The target was the RNA-binding protein KhpA from Mesoaciditogaceae.

Target sequence: MDLKEPLEFFIKSVSKEPQLVKISEKFEGKKVIYEIFVSEEDIGQIIGKDGRTIKSIDLILRSLKKGEGEFELKVIR

Starting nanobody, numbered sequentially along the chain: QVQLVESGGGVVQAGGSLRLSCAASGSIYRINTMAWYRQAPGNVRRLVAAIRAGDGSTNYEDSVRGRFTISRDNAENTVSLQMNSLKPEDTAIYYCNVDFIIASPRLTYTSWGQGTQVTVSS

All structures and outcomes described here were computed, and none was checked by experiment.

Round 1 made the replacement Thr108Leu in the binder's CDR3, and predicted affinity fell. Thr108 had formed backbone hydrogen bonds with Leu73 and Val75 on a strand of the target, whereas the variant could not be placed reliably. Threonine's beta-branched side chain favors an extended backbone, so leucine may have supported this strand pairing less well. The starting design remained the baseline.

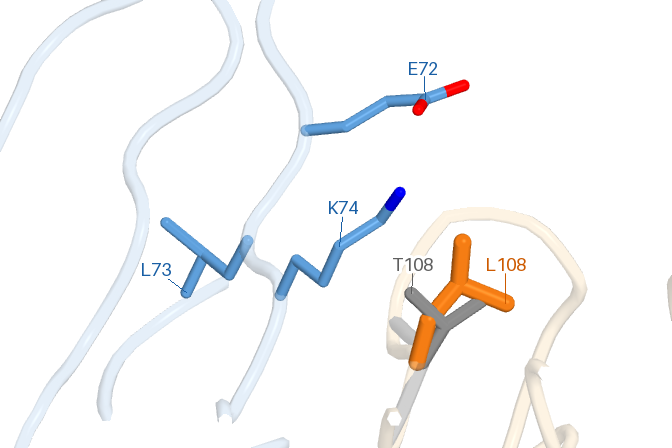
Thr108Leu is shown with the old side chain in gray, the new one in orange, and target residues Glu72, Leu73 and Lys74 in blue. The close-ups each come from a single predicted structure, whose polar contacts are dashed; the text follows the consensus of the predictions, so the two can differ.

Round 2 combined Ala53Thr in CDR2 with Arg106Pro in CDR3 and ranked lower than the baseline. Binder Ala53 had no consistent contact, but Arg106 formed a salt bridge with target Asp58, lay against Arg62 and Glu72, and paired its backbone with Leu73. Proline lacks both the charge and a backbone NH, which might explain why no dependable complex emerged, although neither replacement was tested alone.

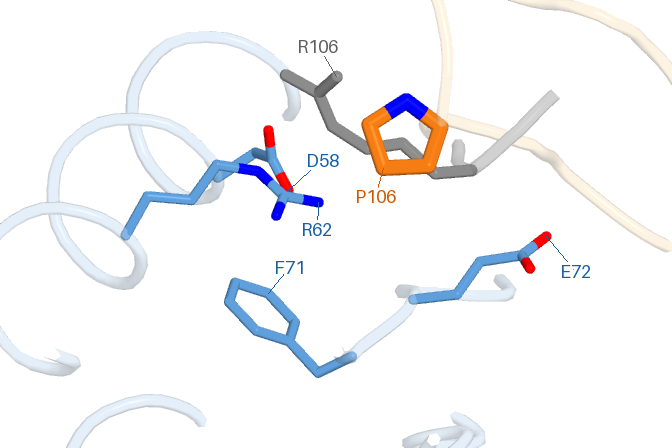
Arg106Pro is shown with target residues Asp58, Arg62, Phe71 and Glu72.

In round 3, Leu107Gly and Thr110Asp, both in CDR3, were predicted to destabilize the complex. Leu107 had rested on target Lys55, Asp58 and Leu73, while Thr110 touched Lys74 and made backbone hydrogen bonds with Val75 and Arg77. The variant's binding mode was uncertain. Glycine removes the packing side chain and aspartate is a poor strand former, so either could have loosened this segment.

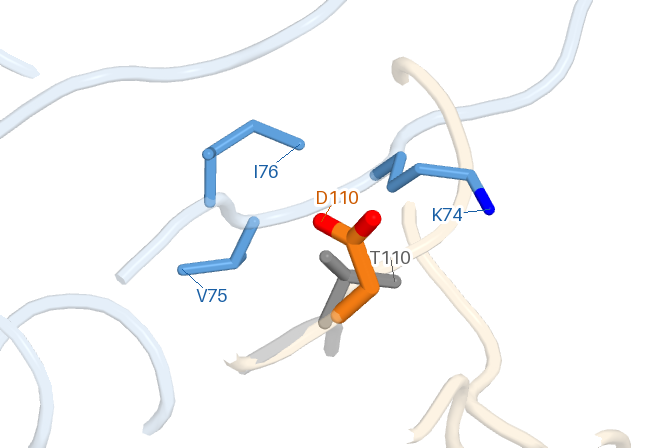
Thr110Asp is overlaid on the baseline pose beside target Lys74, Val75 and Ile76.

Round 4 tried Ile102Arg with Thr110Met in CDR3, a pair expected to hurt binding. Ile102 had covered the target's helical residues Ile47 and Ile54, and Thr110 had paired with its strand. No trustworthy arrangement was found for the variant. Bringing a charge onto a hydrophobic patch was a plausible cause, though methionine's share could not be separated.

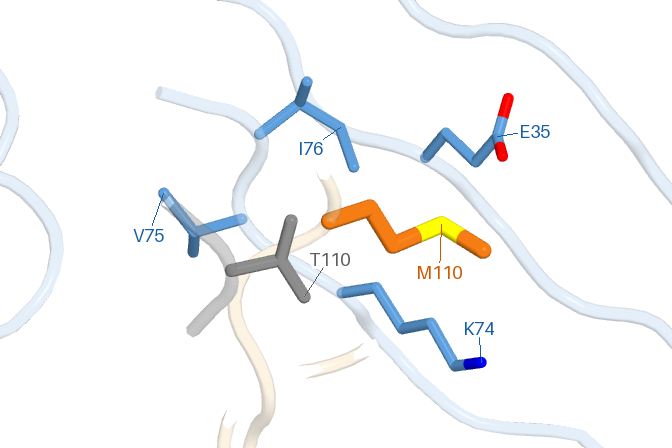
Thr110Met appears with target residues Glu35, Lys74, Val75 and Ile76.

With the CDR3 replacements Ala103Thr and Thr110Leu in round 5, predicted affinity rose. Binder position 103 exchanged its contact with target Lys55 for one with Gly51. Leu110 kept the backbone bonds and the contact with target Lys74, and also reached Ile76. Added hydrophobic packing along the strand offered a reasonable explanation, and both replacements entered the baseline.

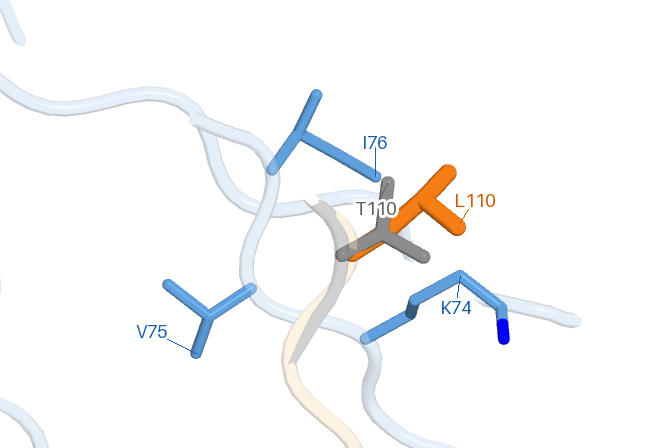
Thr110Leu is shown beside target Lys74, Val75 and Ile76.

Round 6 introduced Leu107Ile and Leu110Phe, leaving predicted affinity essentially unchanged. Ile107 met target Ile54 and Asp58, where leucine had met Lys55, Asp58 and Leu73. Phe110 preserved the backbone bonds and the contact with target Ile76 but gave up Lys74. Both positions appeared to tolerate another hydrophobic shape, at least in combination, and the baseline kept its leucines.

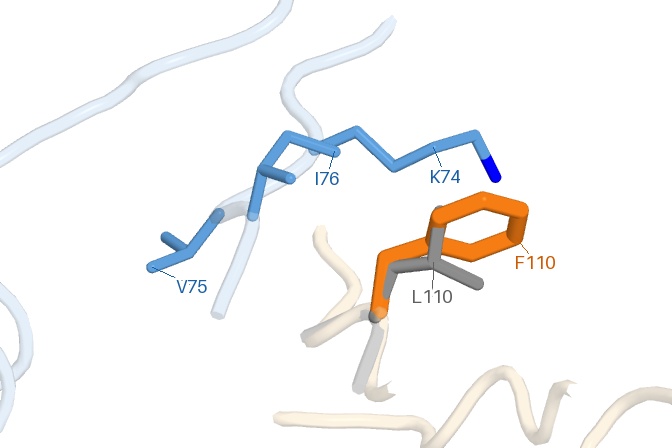
Leu110Phe is drawn with target Lys74, Val75 and Ile76.

Round 7 brought together Phe100Leu, the reversion Thr103Ala and Arg106Lys, which were predicted to stabilize the complex. CDR3 position 100 made no lasting contact before or after, and Ala103 returned to target Lys55. Lys106 lost the salt bridge to target Asp58 but also the close approach of like charges at Arg62, to which its backbone now hydrogen-bonded. It retained the packing on Arg62 and Glu72 and the pairing with Leu73.

Elsewhere, binder Tyr29 gained a hydrogen bond to the backbone of target Gly51, binder Tyr109 picked up target Ile47, and binder Ile102 traded target Ile47 for Lys55. Reduced charge repulsion may have helped, but no single replacement could be credited. All three were carried forward.

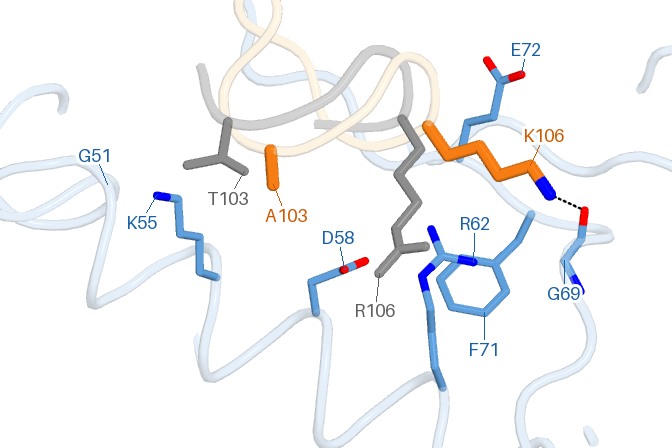
Arg106Lys and Thr103Ala are shown among target residues including Gly51, Lys55, Asp58, Arg62 and Glu72.

In round 8, the CDR3 variant Asp99Pro, Leu107Gly and Thr108Glu ranked far lower. In the baseline, Asp99 formed a salt bridge with target Lys74, Thr108 hydrogen-bonded to that same lysine, and Leu107 lay against target Ile54, Lys55, Asp58 and Leu73. Disturbing polar and hydrophobic anchors together probably explained the absence of a credible bound structure.

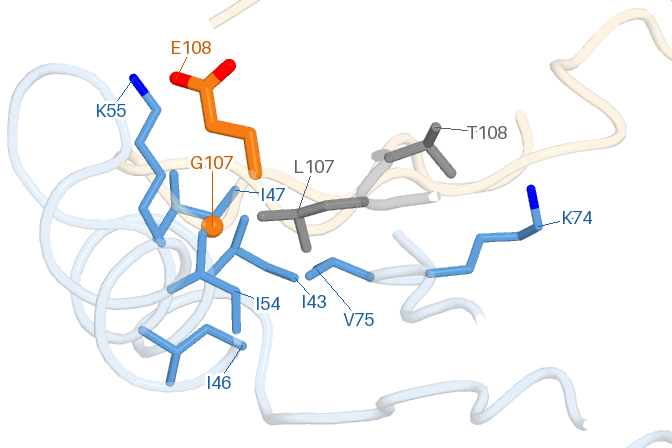
Leu107Gly and Thr108Glu are overlaid on the baseline pose, with target residues including Ile47, Ile54, Lys55, Lys74 and Val75.

Round 9 made the single replacement Ser111Asn, and predicted affinity rose sharply. At the end of CDR3, serine had only grazed Arg77, the last residue of the target sequence. Asparagine both packed against it and formed a hydrogen bond. Its longer, amide-bearing side chain seemed to supply the reach needed to secure this end of the paired strands, and the variant became the baseline.

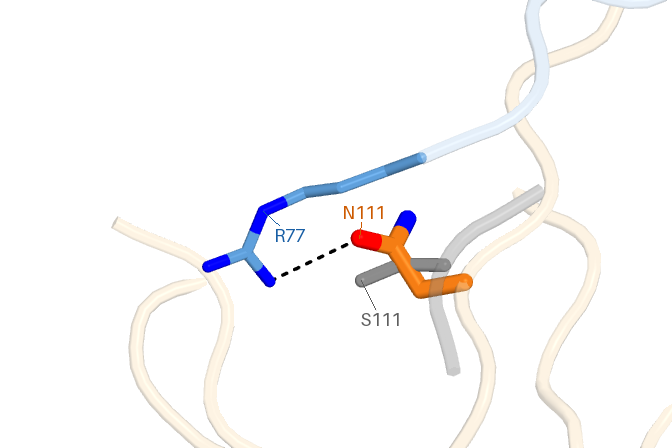
Ser111Asn is shown next to target Arg77.

Tyr29Phe, in CDR1, followed in round 10 and was expected to hurt binding substantially. Tyr29 only brushed target Ile47 and Gly51 in this baseline. Phe29 had no persistent contact, and the binder adopted a different pose. The hydrogen bond seen in round 7 hinted at a role for the hydroxyl, but the baseline's faint contacts did not explain so large a loss.

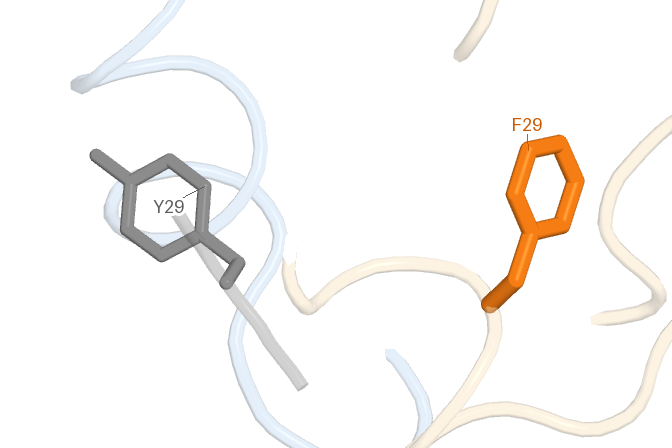
Tyr29Phe is shown with the old binder laid onto the new pose and no target residue near enough to draw.

Round 11 tested the reversion Leu110Thr, which ranked lower. Threonine maintained the backbone bonds to target Val75 and Arg77 but lost leucine's packing on Lys74 and Ile76. This isolated a benefit of Leu110, most likely from side-chain packing, and supported the reading of round 5. Leucine stayed in the baseline.

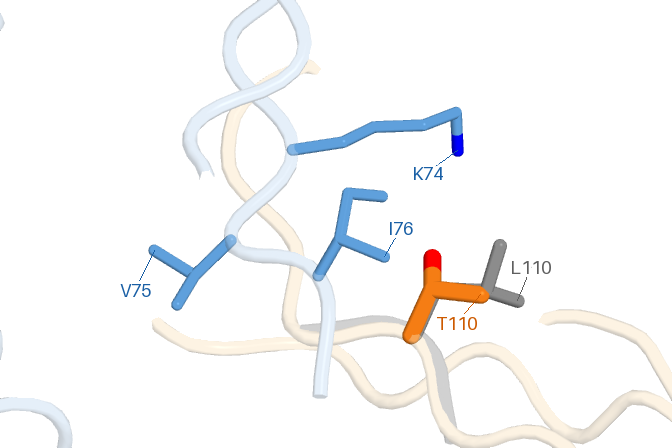
Leu110Thr appears beside target Lys74, Val75 and Ile76.

Round 12 paired Pro105Ser with Tyr109Asn in CDR3, and predicted affinity fell steeply. Pro105 had made only marginal contact with target Glu72, whereas Tyr109 spread across target Ile43, Ile47, Val75 and Arg77. The variant had no well-defined placement. A small polar asparagine would be a poor substitute for the ring on this largely hydrophobic surface, though losing proline's rigidity could also have mattered.

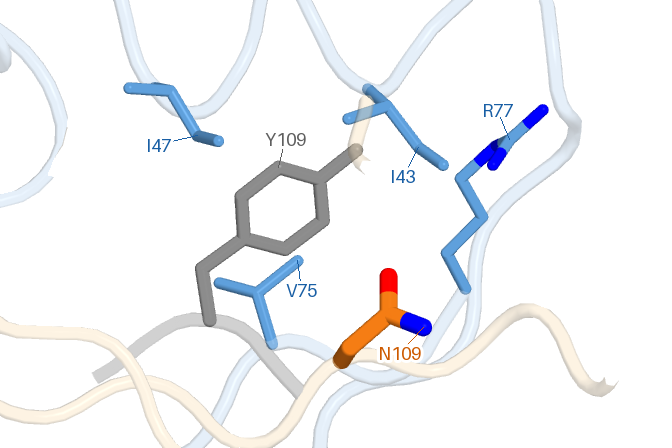
Tyr109Asn is overlaid on the baseline pose with target Ile43, Ile47, Val75 and Arg77.

In round 13, Ile102Met, Thr108Ser and Tyr109Phe were predicted to destabilize the complex severely. Ile102 had been resting on target Ile47, Ile54 and Lys55, Thr108 had bonded to the target strand, and Tyr109 had spanned helix and strand. The new contacts could not be assigned with confidence. Each replacement was conservative, but together they removed beta-branching at 102 and 108 and the hydroxyl at 109, any of which might have been important.

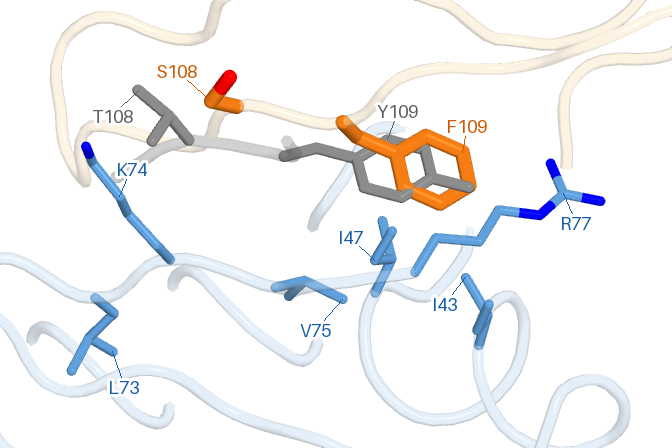
Tyr109Phe and Thr108Ser are drawn with target Ile43, Ile47, Leu73, Lys74, Val75 and Arg77.

The round 14 variant, Ile102Glu with Leu107Thr, ranked much lower. Both original side chains had packed against target Ile54 and Lys55, and no convincing complex was modelled without them. Glutamate could in principle pair with that lysine, but the loss of hydrophobic cover presumably outweighed any such attraction.

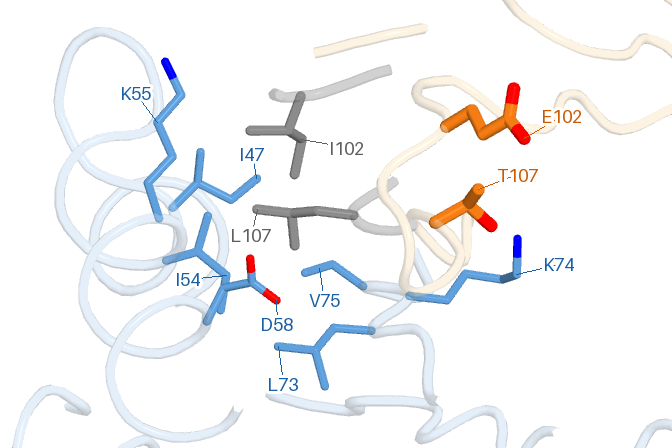
Leu107Thr and Ile102Glu are overlaid on the baseline pose, with target residues including Ile47, Ile54, Lys55, Asp58 and Leu73.

Thr108Gln, alone in round 15, produced a large fall in predicted affinity. Threonine had combined backbone pairing to target Leu73 and Val75 with a hydrogen bond to Lys74, while glutamine left the binding mode unresolved. Since hydrophobic leucine had also ranked lower, polarity alone seemed not to be the issue. The position appeared to prefer threonine's short, beta-branched shape.

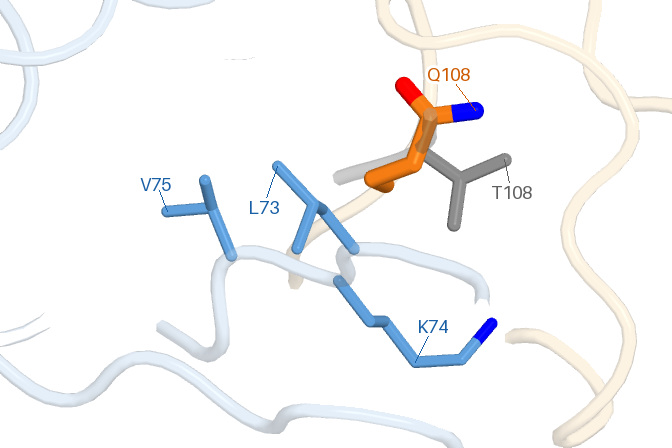
Thr108Gln is overlaid on the baseline pose beside target Leu73, Lys74 and Val75.

Round 16 combined Asp99Leu, Thr108Glu and Leu110Thr, and was expected to hurt binding greatly. The original residues all engaged target Lys74, through a salt bridge, a hydrogen bond and packing, respectively. The variant could not be positioned with any certainty, suggesting that an acid at binder position 108 did not make up for those changes. Only Leu110Thr had been shown to be unfavorable by itself.

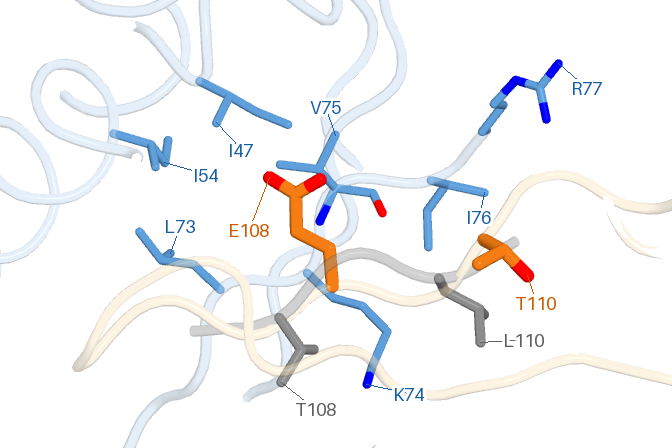
Leu110Thr and Thr108Glu are overlaid on the baseline pose with target Ile47, Ile54 and Leu73 through Arg77.

In round 17, Ala103Ser with Pro105Thr ranked far below the baseline. Ala103 had sat against target Lys55 and Pro105 had skimmed Glu72, and the variant gave no reliable interface. Such modest contacts did not account for the size of the drop. Both variants lacking Pro105 fared badly, suggesting a role in shaping the loop, but it was never replaced alone.

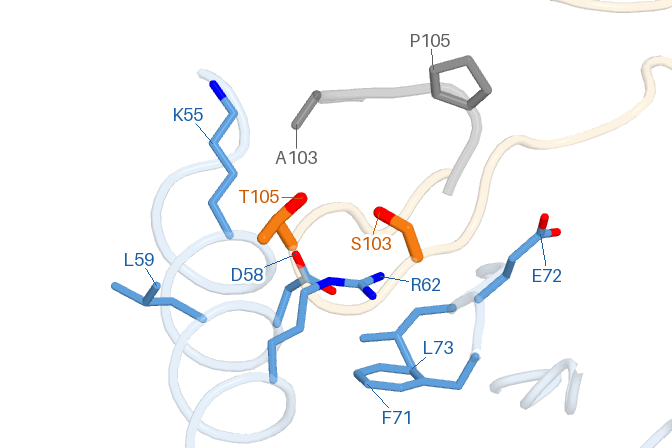
Ala103Ser and Pro105Thr are overlaid on the baseline pose, with target residues including Lys55, Asp58, Arg62 and Glu72.

The best design was the baseline established in round 9. It ranked far higher than the starting nanobody, had a confidently predicted interface, and carried Phe100Leu, Arg106Lys, Thr110Leu and Ser111Asn.

Final sequence: QVQLVESGGGVVQAGGSLRLSCAASGSIYRINTMAWYRQAPGNVRRLVAAIRAGDGSTNYEDSVRGRFTISRDNAENTVSLQMNSLKPEDTAIYYCNVDLIIASPKLTYLNWGQGTQVTVSS

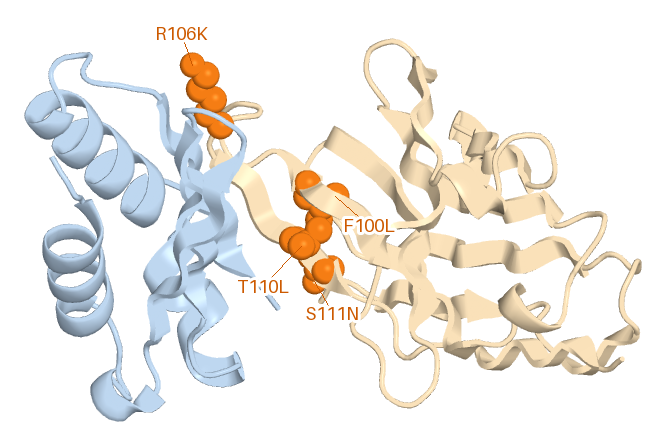
The final complex is shown with the target in pale blue, the binder in pale orange, and side chains that differ from the start as orange spheres.

The predictions favored a CDR3 that ran alongside the target's strand, with the backbone of binder residues 106, 108 and 110 bonded to target Leu73, Val75 and Arg77. Single replacements gave the clearest side-chain preferences there: compact threonine at 108, hydrophobic leucine at 110 over target Lys74 and Ile76, and asparagine at 111 to reach Arg77, which also bonded to the backbone of binder Val2. Tyrosine was strongly preferred to phenylalanine at binder position 29, for reasons that remained unclear.

The other preferences rested on combined replacements and were less certain. The models favored hydrophobic bulk from binder Ile102, Leu107 and Tyr109 over the target surface around Ile43, Ile47, Ile54, Leu73 and Val75. The best design also had an acid at 99 facing target Lys74, a small alanine at 103 against Lys55, and lysine at 106 beside Arg62 and Glu72. The predictions argued against charged or small polar residues at the hydrophobic anchors, glycine at 107, longer side chains at 108, introducing proline at 99 or 106, and removing it from 105.